# Substitutions in a nanobody against a Mucilaginibacter DUF4905 protein

The target is a DUF4905 domain-containing protein from Mucilaginibacter.

Target sequence: MLILAPHITHKFNGDIWRLDIDEITSTLVLEIRNEKDKMVSFAAVSLPNGLLNFEGYTTPVRWLTGMETAFDGVLLLHHYQSASGPAHKGIIALNVATAGVLWSNYSLAFDHLTINGPVAYNTQMLPKKLSLLNIKTGEVMRPFNAADDGELLKNIKVPRMLSPSQYHGELPTQPYGSMIHYYEHNNFRIVSLHTQDAGVLNQRLYIIKGEDVIYEDLLNAGIQKLQPEAFVLHKNWLICLKNKNELLVFSL

Starting nanobody, numbered sequentially along the chain: EVQLVESGGGLVQPGGSLRLSCAASGRTKSINTMAWYRQAPGKGRELVAGINIGGSTSYADSVKGRFTISRDNAKNTLYLQMNSLRPEDTAVYYCAADKRPRWQSSYFWDYWGQGTLVTVSS

Backbone model:
Amino acid sequence: MLILAPHITHKFNGDIWRLDIDEITSTLVLEIRNEKDKMVSFAAVSLPNGLLNFEGYTTPVRWLTGMETAFDGVLLLHHYQSASGPAHKGIIALNVATAGVLWSNYSLAFDHLTINGPVAYNTQMLPKKLSLLNIKTGEVMRPFNAADDGELLKNIKVPRMLSPSQYHGELPTQPYGSMIHYYEHNNFRIVSLHTQDAGVLNQRLYIIKGEDVIYEDLLNAGIQKLQPEAFVLHKNWLICLKNKNELLVFSL
Amino acid sequence: EVQLVESGGGLVQPGGSLRLSCAASGRTKSINTMAWYRQAPGKGRELVAGINIGGSTSYADSVKGRFTISRDNAKNTLYLQMNSLRPEDTAVYYCAADKRPRWQSSYFWDYWGQGTLVTVSS
Repeated sequence: MLILAPHITHKFNGDIWRLDIDEITSTLVLEIRNEKDKMVSFAAVSLPNGLLNFEGYTTPVRWLTGMETAFDGVLLLHHYQSASGPAHKGIIALNVATAGVLWSNYSLAFDHLTINGPVAYNTQMLPKKLSLLNIKTGEVMRPFNAADDGELLKNIKVPRMLSPSQYHGELPTQPYGSMIHYYEHNNFRIVSLHTQDAGVLNQRLYIIKGEDVIYEDLLNAGIQKLQPEAFVLHKNWLICLKNKNELLVFSL
Repeated sequence: EVQLVESGGGLVQPGGSLRLSCAASGRTKSINTMAWYRQAPGKGRELVAGINIGGSTSYADSVKGRFTISRDNAKNTLYLQMNSLRPEDTAVYYCAADKRPRWQSSYFWDYWGQGTLVTVSS
């Protein structure tokens, strides 16, 4: 039996709330929040070499900030316009390798990412006019053109929800509840499921090659209710959350 | 930009049923996770149920077994089937959506609807 070990493991000072991937540089970016301290920070991890580029980057707006997207070596951040609504305001562009600020523009808000770069608009102007930006400089290149500027969708695969009877083969353990989380990547099957031991719920991860369990982990212990998916896939990178604050990445 | 519009709220007697809908429009292909929240008078906004694009669901303990969340990805519509309604289910129900996989609950969702009122009383 072969045993698989994580390519990356890292525990953050705060809970991992969101992730995105700069597919050009193979960089995983993370939004980390400490709800007690009302702090949000950002981190970047190089998937190929398995090392943190940086962690703990913050903006002057400690809580009302978040990440928009990462593309072509740049992480775009925003502020929230207020605590009571979802409106984004401002763009701060960071180098994903260094956390160095490349540019910022507090008159713009991000709209979406296209195959030709980010689209933004000036929040002080009506009617709303979408412009394509140079992601490295923040300069307006031209007006957005729907025919030419197709939306860029990230290659981040979420697990499917299956009933245990839909699983081909024997599950490593008896799942609690009616559903498991499942994804098949080449000859690997990735399963997360819940178990109940003496009235206590746990969430477990299994990585299976052929009929062999090559990795098993307790992702969340002592939980009170069923949890959503604990992993996503980008290409050969299996990206897992453990105990809310710990990143695990496997090269499959 | 995504816009969310709820419908289907109303007045219903205890033990009755309602089906809420939330229509998403705009750049809906970027939506990963959707949820229903509710806010009773004088209370904070609380999660009722969530569902991701892969179909994984979660429910608040107070509604488990009575409410069913579902989504139609082709129509970009979220549903909440509410059965065996109780007076404590009276609230404004809000639709929420986020662009990326979410590992943690939060009230910082990318998009929110305006809400639809559900009143349960005789």

All structures and outcomes here are computed, and none is measured experimentally.

## Round 1: Arg100Lys

Arg100Lys, in the binder's CDR3, is strongly favored by the calculation over the starting design. The arginine hydrogen-bonds to the backbone of target Met67 and Glu68, close to the like charge of Arg18. Lysine keeps that neighbor and the Glu68 bond, and also packs against target Arg18, Asp20 and Met67. Its slimmer tip probably fits better, although other contacts shift too, including a new salt bridge from binder Lys99 to target Glu151. This variant becomes the reference.

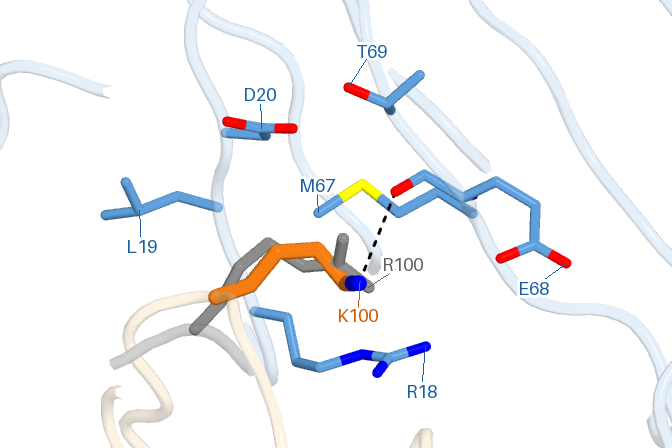
Arg100Lys, with the old side chain gray, the new one orange, and target residues including Arg18, Asp20, Met67 and Glu68 blue. Each close-up shows one of several predicted models, with close polar atoms joined by dashes; a bond that most other predictions lack is treated as absent in the text.

## Round 2: Phe108Tyr

Phe108Tyr, also in CDR3, underperforms the reference in silico. Phenylalanine lies against target Trp17, Arg33, Trp63, Leu64 and Tyr80. Tyrosine gains a hydrogen bond to Trp63 but loses the Trp17 and Arg33 contacts, along with its backbone bonds to target Arg18 and Tyr80. This largely aromatic patch may not accommodate the hydroxyl without displacing the ring.

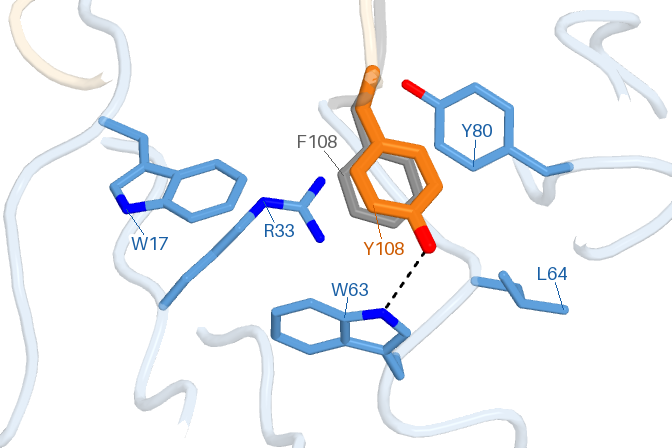
Phe108Tyr beside target Trp17, Arg33, Trp63, Leu64 and Tyr80.

## Round 3: Lys100Phe

With Lys100Phe in CDR3, predicted affinity decreases. The ring still contacts target Arg18, Asp20 and Met67, but cannot donate lysine's hydrogen bond to the Glu68 backbone. Binder Lys99 also switches its salt bridge from target Glu151 to Glu68. Packing alone seems insufficient at position 100, and lysine stays.

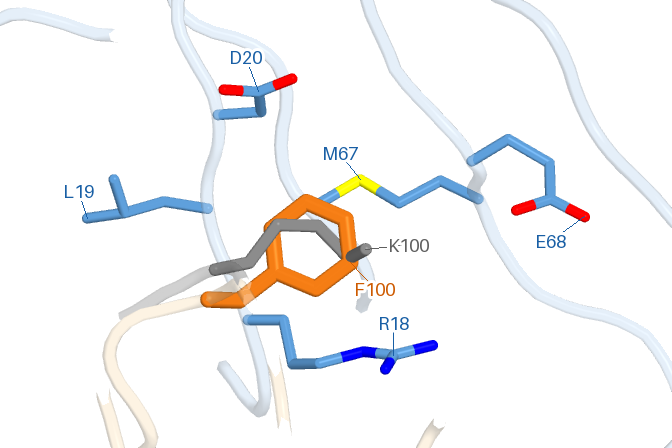
Lys100Phe with target Arg18, Asp20, Met67 and Glu68.

## Round 4: Trp103Leu

The CDR3 substitution Trp103Leu is far inferior by the score. Tryptophan rests on target Ile16, Leu19, Ala230, Ile239, Cys240 and Leu241, while its backbone pairs with that of Trp17. With leucine, the nanobody cannot be placed reliably, suggesting that this broad hydrophobic site needs the large indole.

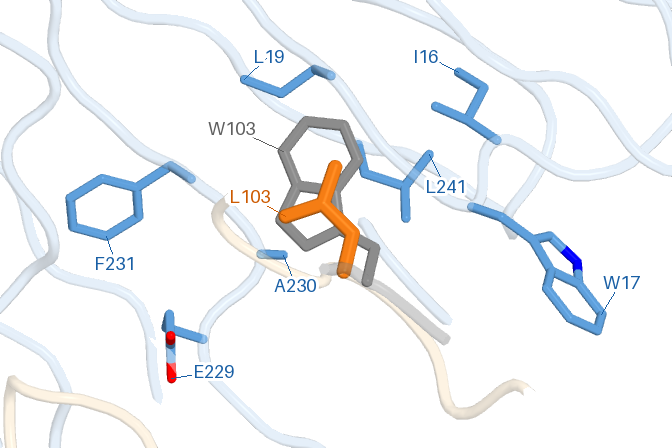
Trp103Leu among target residues including Ile16, Trp17, Leu19 and Leu241.

## Round 5: Arg27Lys and Gly54Lys

Together, Arg27Lys in CDR1 and Gly54Lys in CDR2 are strongly disfavored by the calculation. In the reference, Arg27 hydrogen-bonds to target His112 and leans on Glu151, while Gly54 only grazes the target from Val158 to Met161. The variant docks differently, with Lys27 lacking a stable partner and Lys54 against target Pro86. A long side chain may not fit where glycine sat, but neither substitution is tested alone.

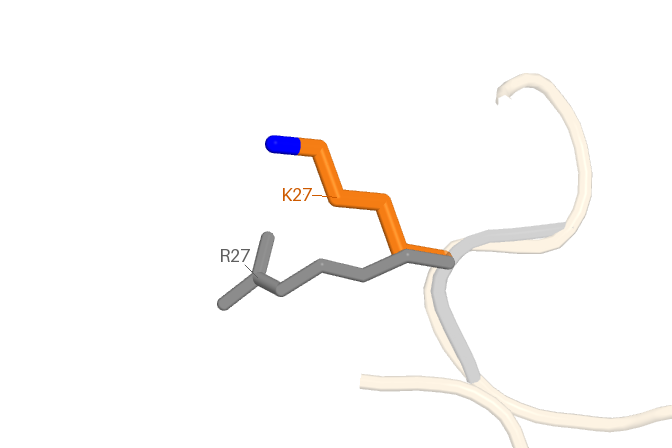
Arg27Lys, with the old binder laid onto the new pose and no target residue near enough to draw.

## Round 6: Lys99Asn and Asp110Asn

Predicted affinity decreases sharply with the CDR3 pair Lys99Asn and Asp110Asn. The original residues form salt bridges to target Glu151 and Arg18, respectively, and the variant has no dependable binding pose. Losing both charge pairs is a plausible cause, though their shares cannot be separated.

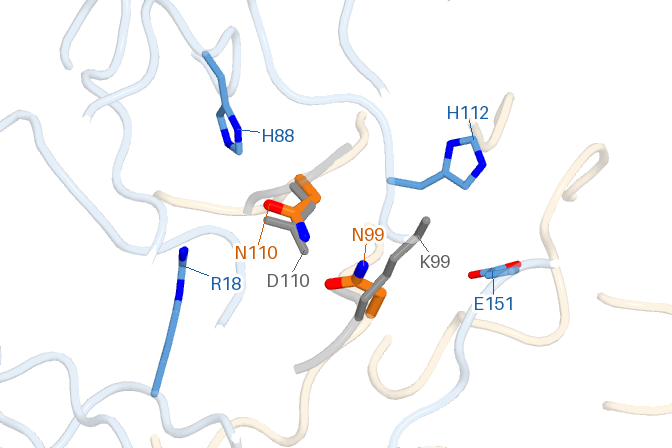
Lys99Asn and Asp110Asn with target Arg18, His88, His112 and Glu151.

## Round 7: Phe108Trp

Phe108Trp in CDR3 is inferior to the reference by the score. Tryptophan keeps phenylalanine's packing partners, but the backbone hydrogen bonds to target Arg18 and Tyr80 disappear. As with tyrosine, the extra bulk may make the loop sit less comfortably.

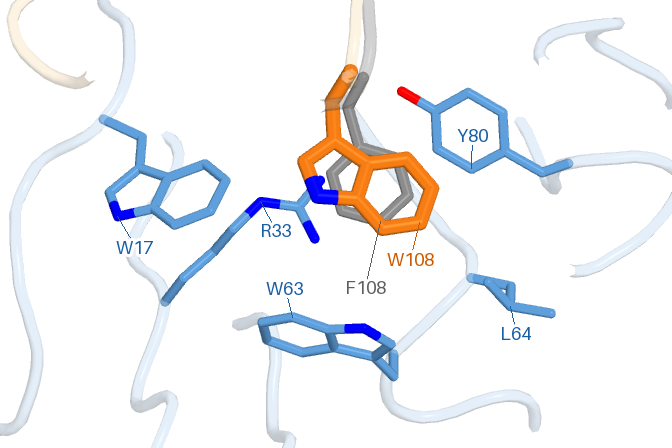
Phe108Trp beside target Trp17, Arg33, Trp63, Leu64 and Tyr80.

## Round 8: Asp98Glu and Phe108Trp

Combining Asp98Glu with Phe108Trp in CDR3 underperforms by a wide margin in silico. Asp98 forms a salt bridge with target Arg18 in the reference, and no trustworthy complex emerges for the variant. Since Phe108Trp alone costs less, the longer acid probably adds to the damage, perhaps by misplacing its carboxylate.

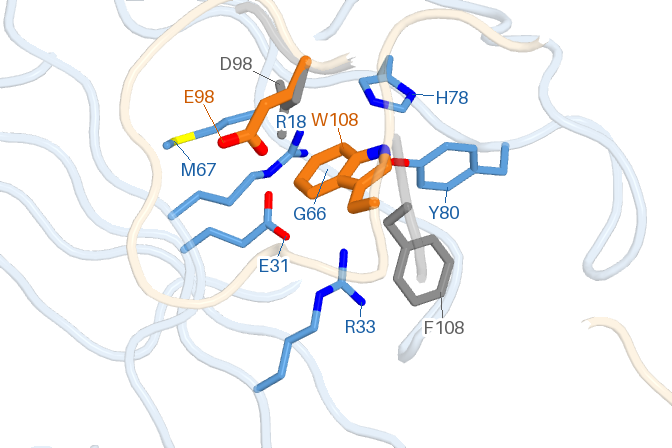
Asp98Glu and Phe108Trp laid onto the earlier design's pose, with target residues including Arg18, Arg33 and Tyr80.

## Round 9: Asp110Glu

The calculation disfavors Asp110Glu in CDR3. Aspartate pairs with target Arg18 despite lying near the like charge of Glu68. Glutamate loses the salt bridge and keeps the unfavorable neighbor, so side-chain length appears to matter as well as charge.

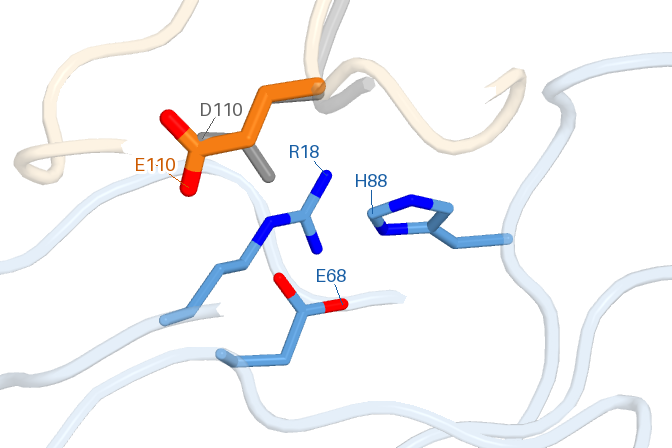
Asp110Glu with target Arg18, Glu68 and His88.

## Round 10: Pro101Leu

Pro101Leu, in CDR3, decreases predicted affinity. Both residues contact target Leu19, Ile156 and Val232, so the immediate partners do not explain the result. The loop may shift slightly, since binder Lys99 loses its bridge to target Glu151 and binder Lys100 leaves target Asp20, though other contacts form.

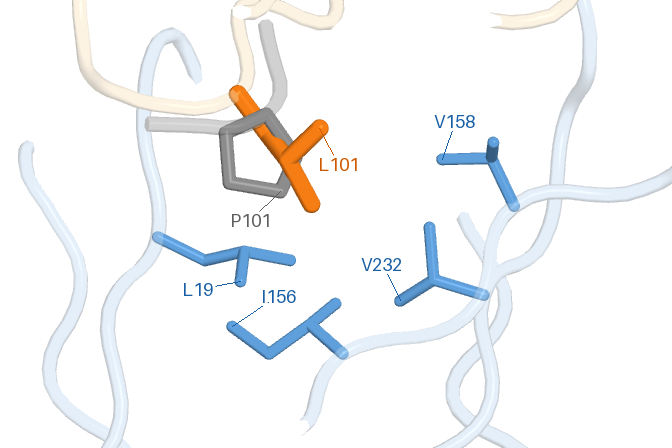
Pro101Leu with target Leu19, Ile156, Val158 and Val232.

## Round 11: Phe108Pro

Phe108Pro in CDR3 is about level with the reference by the score, and is not carried forward. Proline retains target Trp17, Arg33 and Tyr80 but gives up Trp63, Leu64 and the backbone hydrogen bonds. A stiffer loop, or the new bond from binder Tyr107 to the target Gly85 backbone, may compensate. Because proline sheds those backbone bonds without penalty, bulk looks the likelier problem for tyrosine and tryptophan.

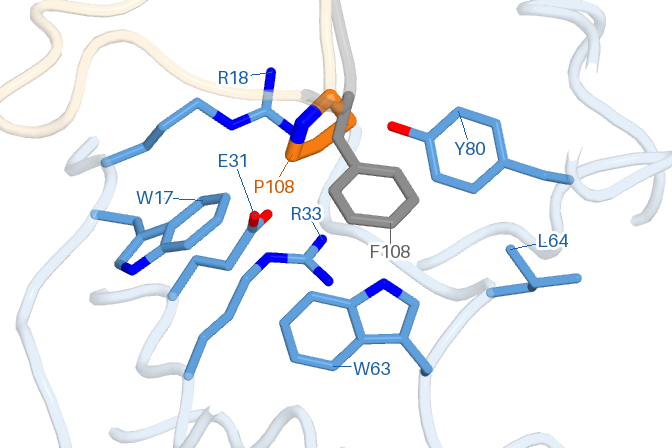
Phe108Pro among target residues including Trp17, Arg33, Trp63 and Tyr80.

## Round 12: Ser56Lys

Ser56Lys in CDR2 is heavily disfavored by the calculation. Serine sits against target Met161 and hydrogen-bonds to His181 and Glu229, whereas the lysine variant finds no convincing placement. Despite the nearby acid, lysine is probably too long for this polar niche.

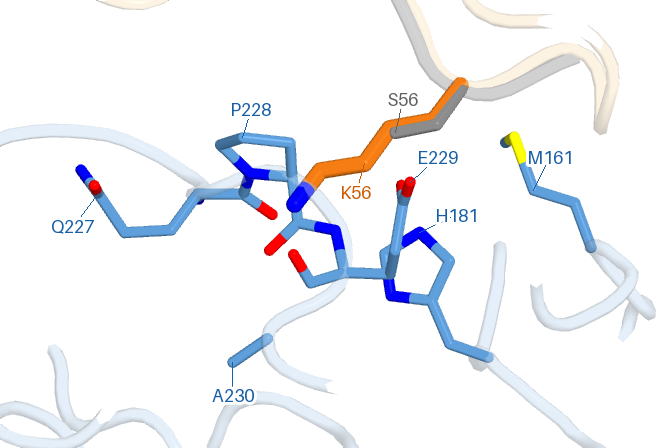
Ser56Lys laid onto the earlier design's pose, with target residues including Met161, His181 and Glu229.

## Round 13: Ile53Trp

Ile53Trp, also in CDR2, greatly underperforms in silico. Isoleucine makes a hydrophobic contact with target Val158, and with tryptophan the docking becomes uncertain. There may be too little room for an indole, so the reference still carries only Arg100Lys.

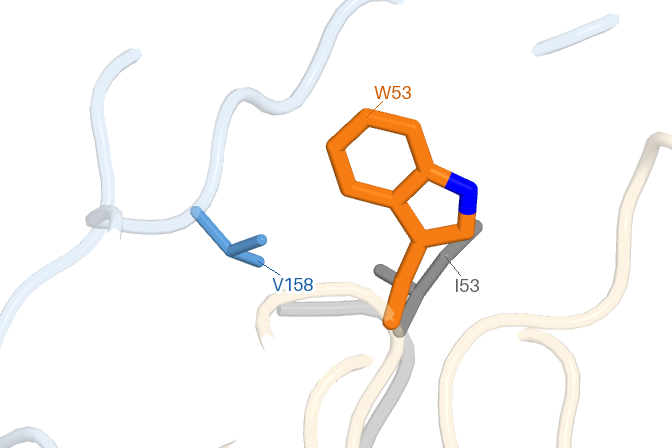
Ile53Trp beside target Val158.

## Round 14: Ser106Gly

With Ser106Gly in CDR3, predicted affinity increases substantially. Serine lies against target Trp17, which glycine only brushes, while binder Gln104 gains a hydrogen bond to the target Ile16 backbone. Removing the side chain may relieve crowding or permit a turn that seats the loop better along this strand. The variant becomes the reference.

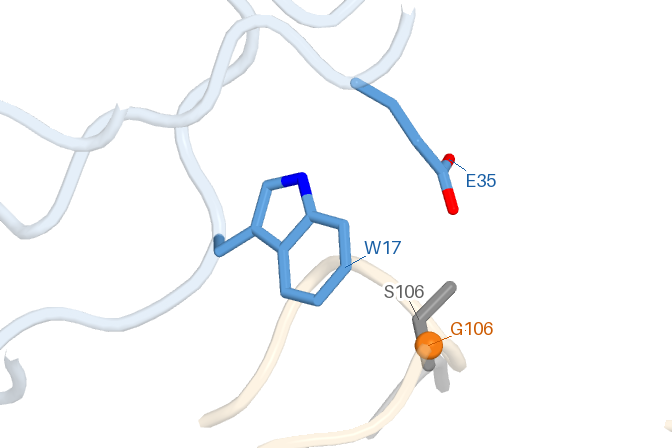
Ser106Gly with target Trp17 and Glu35.

## Round 15: Pro101Ile and Tyr107Met

The CDR3 pair Pro101Ile and Tyr107Met is superior by the score, and both enter the reference. Isoleucine keeps proline's packing against target Leu19, Ile156 and Val232 and its backbone bond to Leu19. Methionine, like tyrosine, rests on target Ala83 and Ser84. Binder Gln104 gains a backbone pairing with target Trp17, while binder Trp103 loses target Ala230. Better strand pairing might explain the gain, but neither substitution can be credited alone.

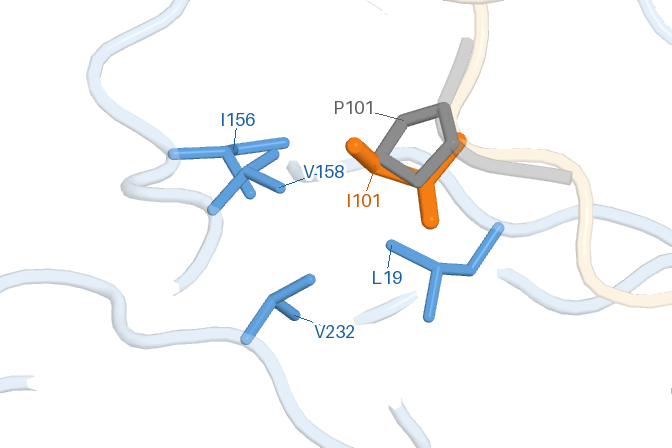
Pro101Ile with target Leu19, Ile156, Val158 and Val232.

## Round 16: Arg27Phe and Phe108Pro

Arg27Phe in CDR1 with Phe108Pro in CDR3 is disfavored by the calculation. Phe27 contacts target His112 and Phe144 but lacks arginine's hydrogen bond to His112. Pro108 still touches target Arg33 and Tyr80, but loses Trp63, Leu64, Ala83 and its backbone bonds. Proline's earlier neutrality casts suspicion on Arg27Phe, although the surrounding loop has since changed, so either could be responsible.

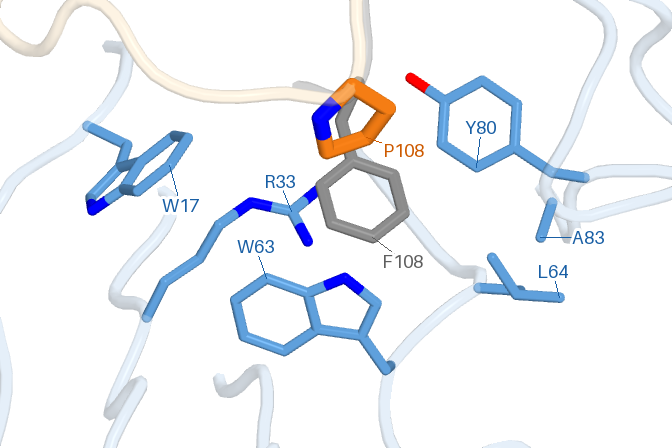
Phe108Pro among target residues including Arg33, Trp63, Tyr80 and Ala83.

## The best design and what the target wants

The best of the series is the round 15 variant, which carries Arg100Lys, Pro101Ile, Ser106Gly and Tyr107Met and far outperforms the start in silico.

Final sequence: EVQLVESGGGLVQPGGSLRLSCAASGRTKSINTMAWYRQAPGKGRELVAGINIGGSTSYADSVKGRFTISRDNAKNTLYLQMNSLRPEDTAVYYCAADKKIRWQSGMFWDYWGQGTLVTVSS

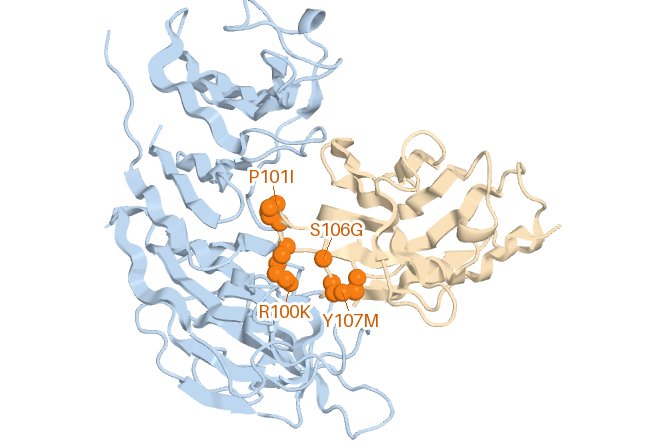
The whole final complex, with the target pale blue, the binder pale orange and the side chains that differ from the start as orange spheres.

The predictions favor an interface carried by CDR3, whose backbone pairs with the target strand around Trp17 and Leu19. Along this loop they prefer a large hydrophobic anchor in Trp103, lysine over arginine or phenylalanine at 100, and glycine over serine at 106. Short acids at 98 and 110 appear to suit target Arg18, and binder Lys99 complements target Glu151. Ile101 and Met107 are favored as a pair, whereas leucine alone at 101 is disfavored. Phenylalanine suits 108, with proline matching it in one background.

Outside CDR3, the predictions favor a moderate hydrophobe at binder position 53 and a small polar residue at 56, while support for Arg27 and Gly54 comes only from paired substitutions. They argue against adding bulk at 53, 56 or 108, shrinking Trp103, lengthening the acids that meet target Arg18, or neutralizing 99 and 110 together.